The target is a glyoxalase from the Bacillaceae, or possibly one domain of it, with this sequence: MWETNKIFHLAIPCQDLEATIDFYEKLGCKLVRKSHDKVAFNFFGDQLVCHLNPDKIDFEPKMYSRHYGLTFLDREDFNQVLANAEERNLLFFKDAMVHHQGKQGEHINFFLTDPSNNLLEFRYFPEGSLAY

Its site spans a helix, a loop and neighboring strands. Facing it is a 67-residue minibinder, which starts as: VEVFFTEDDFDAVYAVIRPILERRLAPSGRYSPAEIAQRASRLAYAVLYERRIALRRALERLERRAR

The target's helix presents Arg75, Asn79, Leu82 and Glu86. The loop runs from Phe92 through Lys94 and Asp95 to Ala96, and the strands supply Met97, Val98, His99 and Ile108. Every structure and outcome here is computed rather than measured.

At the start, the binder's opening loop lays Phe4 against a hydrophobic patch, while Phe5 hydrogen-bonds, backbone to backbone, with target Val98. Its first helix contributes Glu7 and Phe10, and its second Arg42, Tyr45, Tyr49, Arg52, Ile53 and Arg56. Each variant is made from the running best and compared with it.

Had the binder carried R56T, would it hold the target more firmly?

Result: No, less firmly, the prediction says. Arg56, on the second helix, forms a salt bridge with target Glu86. Short, neutral threonine makes no lasting contact, and binder Tyr45 also loses its hydrogen bond to target Lys94. The starting design stays.

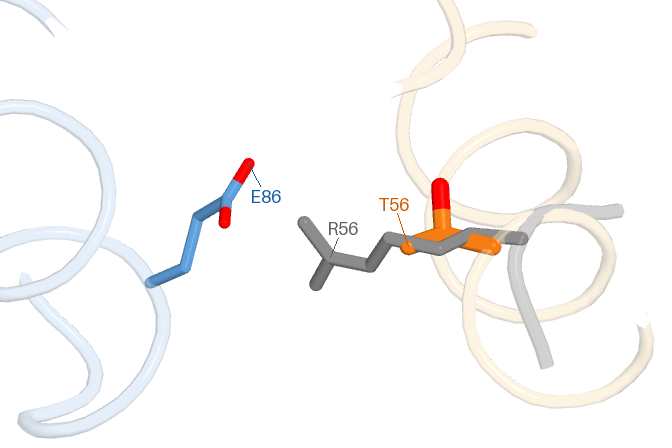
R56T beside target Glu86, with the old side chain gray, the new one orange and the target's residues blue. Here and below, any dashes link polar atoms that lie close in one sampled model; the discussion ignores those that don't recur across predictions.

Can you say whether Q38W+Y45W+R52A raises binding?

Result: It doesn't; predicted binding falls sharply. Beforehand, binder Gln38 grazes target Lys62, Tyr45 lies against target Lys94 and Met97, and Arg52 forms salt bridges with target Glu86 and Asp95. Alanine cannot pair with those acids, but the variant has no reliable placement, and the blame cannot be divided.

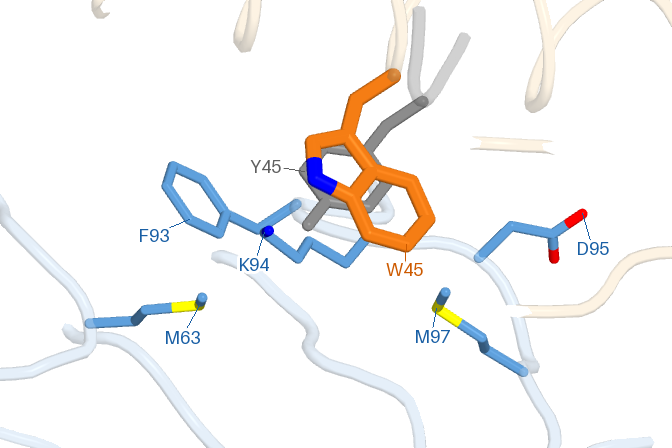
Y45W with target Phe93, Lys94, Asp95 and Met97.

Relative to the running best, is F4Y+E7T+L48P a tighter or a looser binder?

Result: Far looser, as modeled. The substitutions alter Phe4 on the hydrophobic patch, Glu7, which hydrogen-bonds to target His99, and Leu48, which only brushes target Asp95 and Met97. Proline may disrupt the second helix, though the new complex is too uncertain to show a cause.

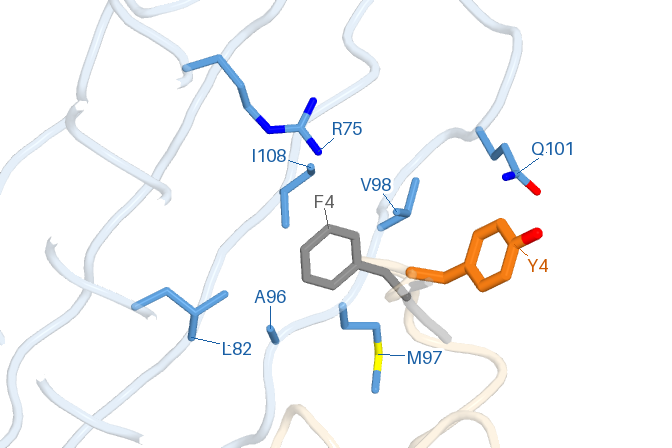
F4Y, overlaid on the earlier pose, with target Leu82, Ala96, Val98 and Ile108.

Does R52Q improve complementarity at the interface?

Result: No, computed binding worsens greatly, and the binder finds no dependable position. Glutamine can hydrogen-bond, but it lacks arginine's charge and reach. This lone substitution suggests that bridging target Glu86 and Asp95 anchors the second helix.

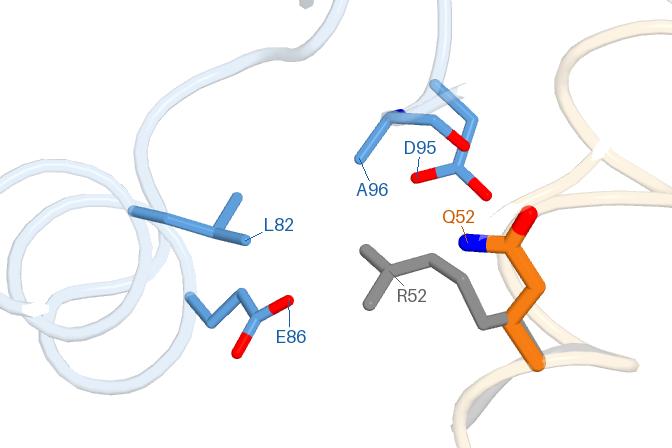
R52Q, overlaid on the earlier pose, with target Glu86 and Asp95.

Would E7Q+R52K give the binder a firmer hold?

Result: No, a much weaker one is predicted, with no trustworthy arrangement of the pair. Lysine keeps the charge but lacks the broad guanidinium group that may let Arg52 span the target's acids. The change to Glu7, partner of target His99, could also contribute.

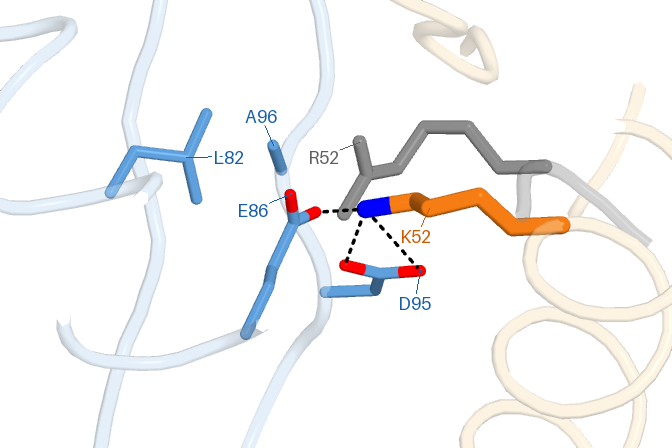
R52K with target Leu82, Glu86, Asp95 and Ala96.

Does R42P+Y49R raise binding?

Result: It doesn't; it lowers expected binding. Binder Arg42 rests on target Phe93 and hydrogen-bonds to its backbone, and proline does neither. Arg49 keeps the tyrosine's packing against target Phe92 and Asp95, although binder Arg52 and Ile53 lose some packing. Proline is the likelier culprit, but it is not tested alone.

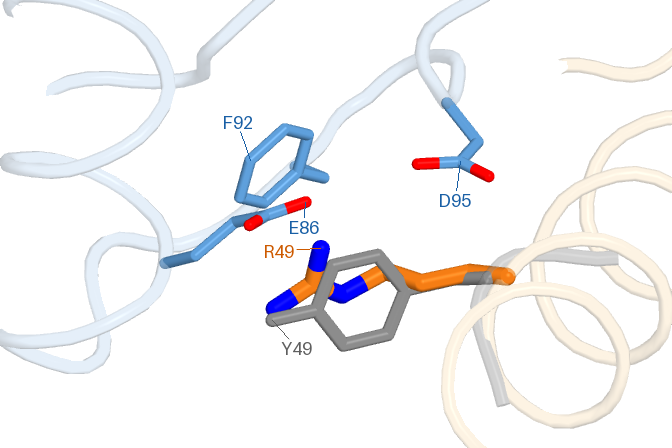
Y49R with target Glu86, Phe92 and Asp95.

Is the R56E variant tighter or looser than the running best?

Result: Looser, by prediction. The salt bridge to target Glu86 gives way to negative charges side by side. Since threonine also loses ground, position 56 appears to need its positive charge.

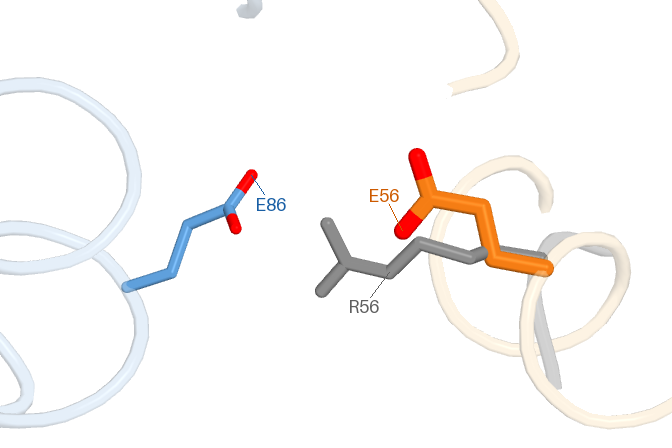
R56E beside target Glu86.

Does F4Y+E7A+Y45H make the surfaces fit better?

Result: No, modeled binding is about unchanged, and the starting design remains the running best. Tyr4 packs as phenylalanine does. Ala7 gives up the hydrogen bond to target His99, while His45 stays against target Lys94, leaves Met97 and hydrogen-bonds to the Asp95 backbone. Gains and losses may be canceling.

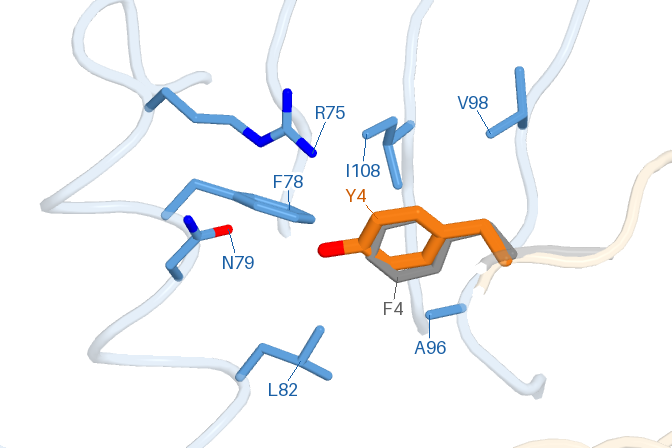
F4Y with target Asn79, Leu82, Ala96, Val98 and Ile108.

With F10A+R42Y, would the binder grip more firmly?

Result: No, far less firmly, as computed. Alanine removes the first-helix ring that covers target Met97, and tyrosine replaces the arginine that holds target Phe93. The variant cannot be placed with confidence, and either substitution could be responsible.

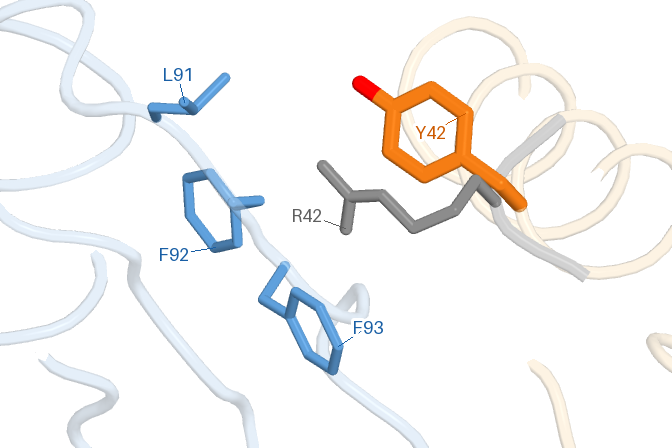
R42Y with target Leu91, Phe92 and Phe93.

Would you say F4A raises binding?

Result: It doesn't; predicted binding drops steeply, and no convincing complex emerges. Binder Phe4 sits among target Leu82, Ala96, Val98 and Ile108. A methyl group cannot fill that space, so this ring is probably another anchor.

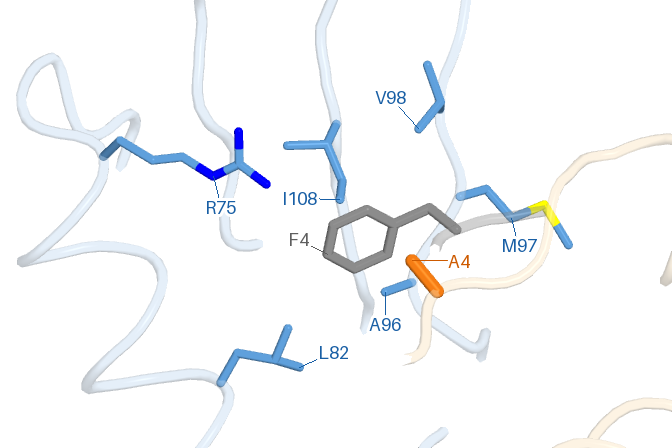
F4A with target Leu82, Ala96, Val98 and Ile108.

Against the running best, is E2R+R42M+R52Y tighter or looser?

Result: Much looser in the prediction, with the binder's position unresolved. Replacing Glu2, in the opening loop, removes a like charge near target Glu86. Any benefit is presumably outweighed by losing the arginines that engage target Phe93, Glu86 and Asp95.

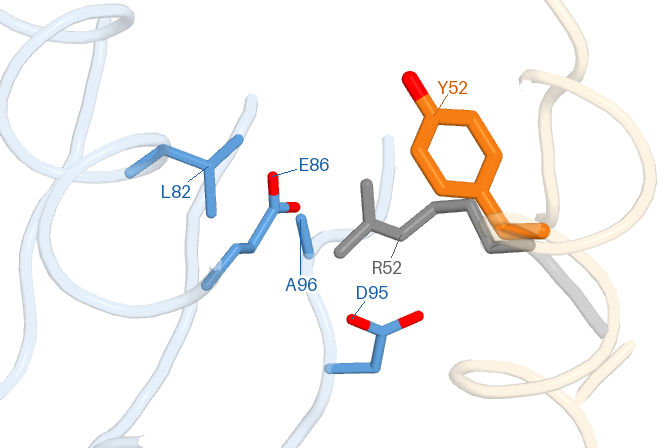
R52Y, overlaid on the earlier pose, with target Glu86 and Asp95.

Does E2D improve the match with the target?

Result: No, expected binding stays about level. The shorter aspartate no longer sits close to target Glu86, but it finds no steady partner, and binder Tyr45 loses its hydrogen bond to target Lys94. The substitution is not kept.

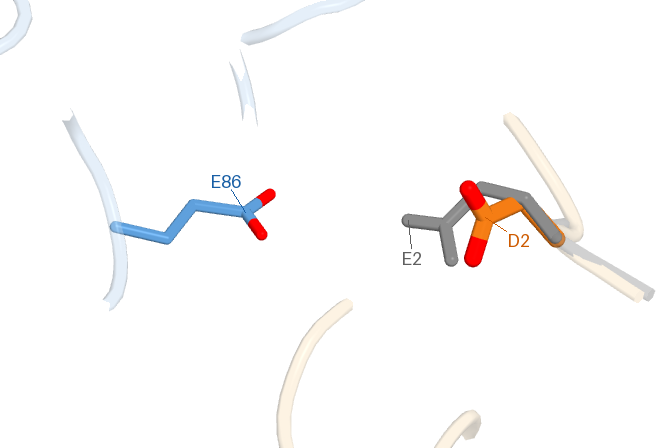
E2D near target Glu86.

Had the binder carried F4Y alone, would it hold on more firmly?

Result: Yes, it is predicted to, and it becomes the running best. Tyr4 keeps the packing against target Leu82, Ala96, Val98 and Ile108. Its hydroxyl may suit the patch's polar rim, but the contacts do not explain the gain: no new bond appears, and binder Tyr45 loses its bond to target Lys94.

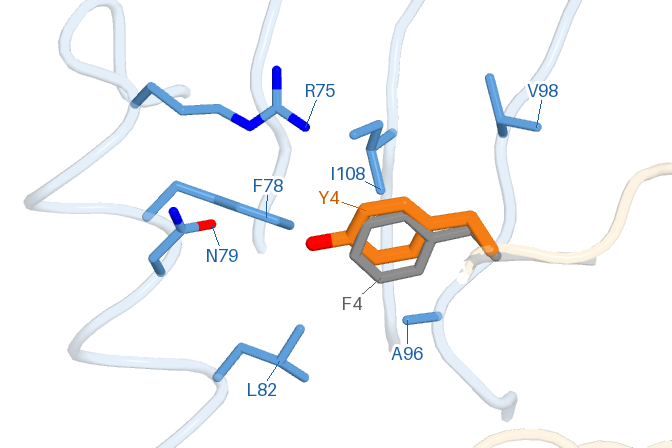
F4Y with target Arg75, Asn79, Leu82, Val98 and Ile108.

Can you tell whether T6M+F10K+R42H raises binding?

Result: It doesn't; it greatly lowers modeled binding. In the opening loop, Met6 packs against target Val98 and Gln101, which threonine only skims. Lys10 and His42 still meet target Met97 and Phe93, respectively, and Tyr4 gains a hydrogen bond to target Asn79. These contacts leave the loss unexplained, though putting a charge against nonpolar methionine may be costly.

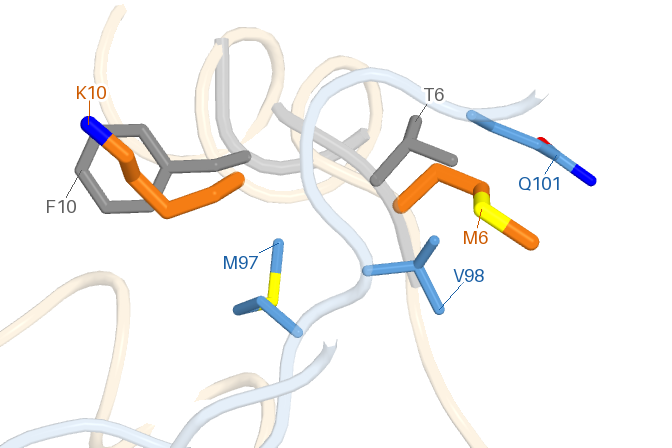
T6M+F10K with target Met97, Val98 and Gln101.

Is Y45W+Y49R a tighter or a looser binder than the running best?

Result: Tighter, as computed, and both substitutions carry forward. The larger ring of Trp45 covers target Asp95 as well as Lys94 and Met97. Arg49 still packs against target Phe92 and Asp95 and adds salt bridges to Glu86 and Asp95, which tyrosine cannot make. Together they apparently outweigh the packing lost between binder Tyr4 and target Leu82, and between binder Ile53 and target Glu86. Both appear earlier in losing variants, so a combination's failure need not condemn its parts.

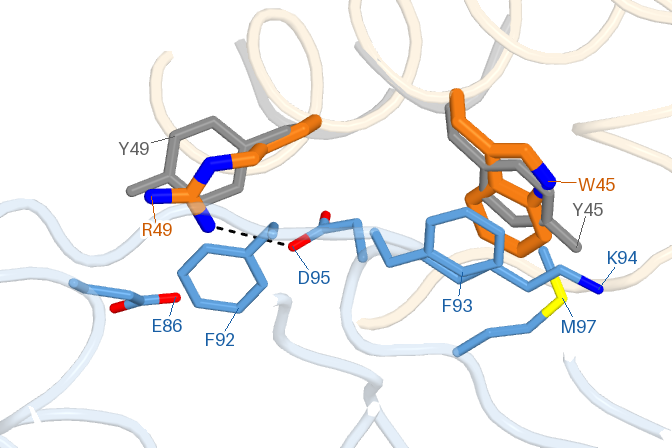
Y45W+Y49R with target Glu86, Phe92, Lys94, Asp95 and Met97.

Does R42P+W45Y+E60R improve complementarity?

Result: No, predicted binding is far worse. Proline again abandons target Phe93 and may distort the second helix. Tyr45 touches the same residues as tryptophan, and position 60, farther along that helix, has no steady contact either way. Binder Tyr4 and Phe10 gain contacts, but Arg49 loses its bridge to target Glu86, and Glu2 loses the links it has by now formed with target Arg75 and Asn79.

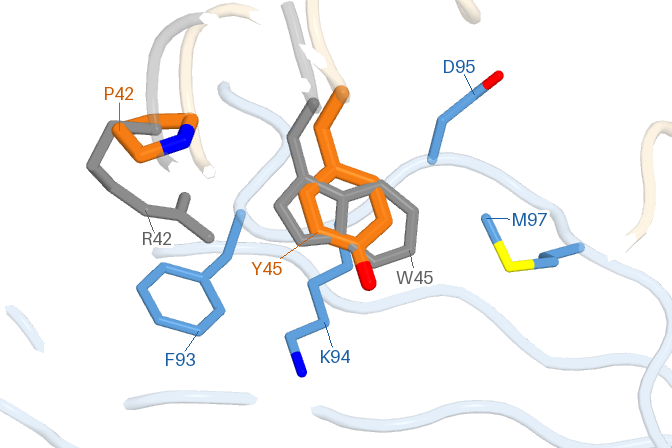
R42P+W45Y with target Phe93, Lys94, Asp95 and Met97.

Would the binder hold more firmly with E35R+R51L+I53L?

Result: Yes, a firmer hold is expected, and this becomes the running best. All three lie on the second helix. Positions 35 and 51 have no lasting target contact before or after, Leu53 now just grazes target Glu86, and binder Arg49 loses its bridge to that acid. The contacts do not account for the gain; an effect on the binder's own fold is possible.

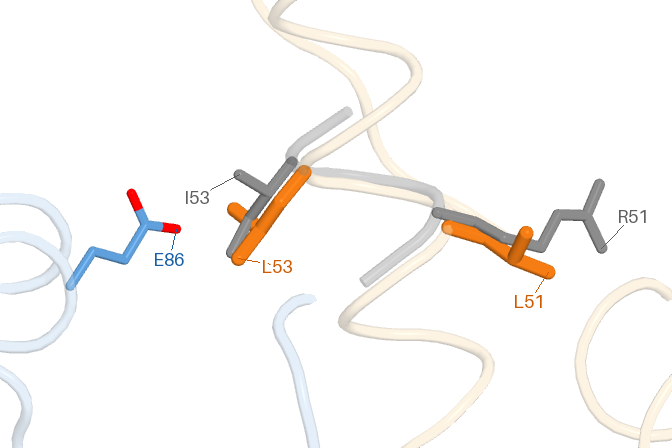
R51L+I53L with target Glu86.

Does W45F raise binding?

Result: It doesn't; computed binding falls a long way. Phe45 keeps target Lys94 and Met97 but no longer reaches Asp95, and renewed packing of binder Phe10 on target Met97 does not compensate. Tryptophan's broader ring seems to matter.

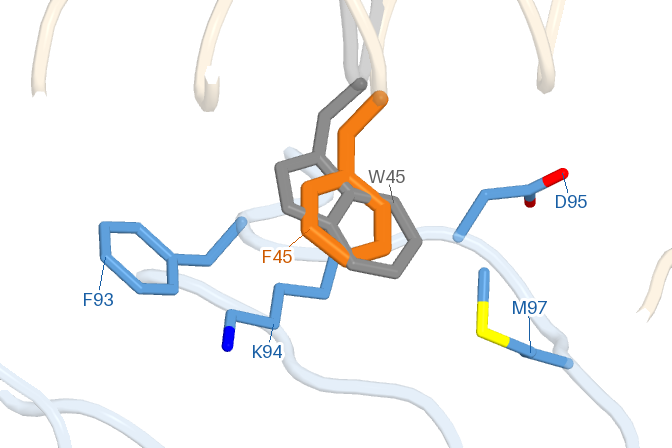
W45F with target Phe93, Lys94, Asp95 and Met97.

Compared with the running best, is D11E+W45Y tighter or looser?

Result: Far looser, according to the prediction. Position 11, on the first helix, has no steady target contact with either acid in place. Tyr45, like phenylalanine, loses target Asp95, which points to the smaller ring, although D11E is not ruled out.

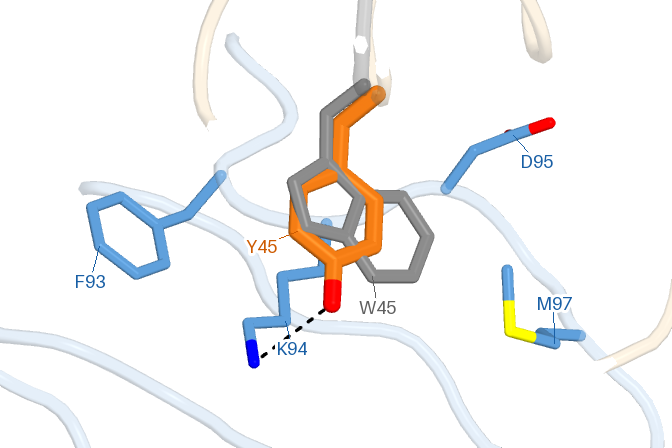
W45Y with target Phe93, Lys94, Asp95 and Met97.

The best design overall carries F4Y+E35R+Y45W+Y49R+R51L+I53L. It is predicted to bind far better than the start, and its interface is modeled with confidence. Its sequence is: VEVYFTEDDFDAVYAVIRPILERRLAPSGRYSPARIAQRASRLAWAVLRELRLALRRALERLERRAR

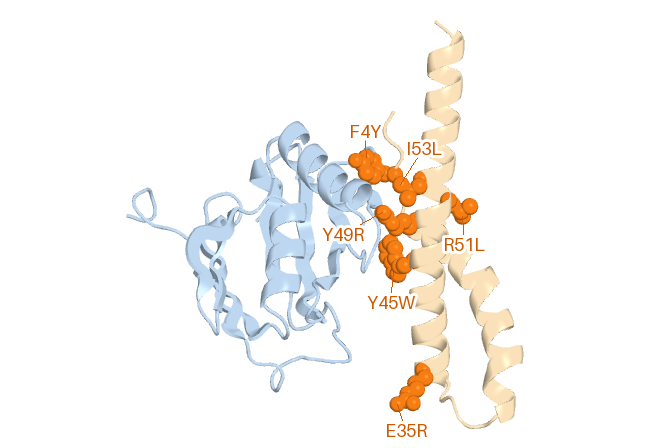
The whole final complex, with the target pale blue, the binder pale orange and the side chains that differ from the start as orange spheres.

So what does this target want from a binder? At its hydrophobic patch around Ala96, Val98 and Ile108, the predictions favor an aromatic ring at binder position 4, with tyrosine ahead of phenylalanine. Nearby, the best design keeps the backbone bond from Phe5 to target Val98, sets Glu2 against target Arg75 and Asn79, and rests Glu7 on target His99.

Along the second helix, they favor arginines facing the target's acids: position 52 spanning Glu86 and Asp95, and position 56 paired with Glu86. Arg49 also meets target Asp95, though its benefit is seen only together with Trp45. Position 45 does best with tryptophan across target Lys94, Asp95 and Met97. Arg42, on target Phe93, looks worth keeping, although it is only ever replaced in combination.

The predictions argue against shrinking position 4 to alanine, trading Trp45 for a smaller ring, replacing Arg52, or removing or reversing the charge at 56. On the less direct evidence of combined substitutions, they also disfavor replacing Phe10 and putting proline in the second helix.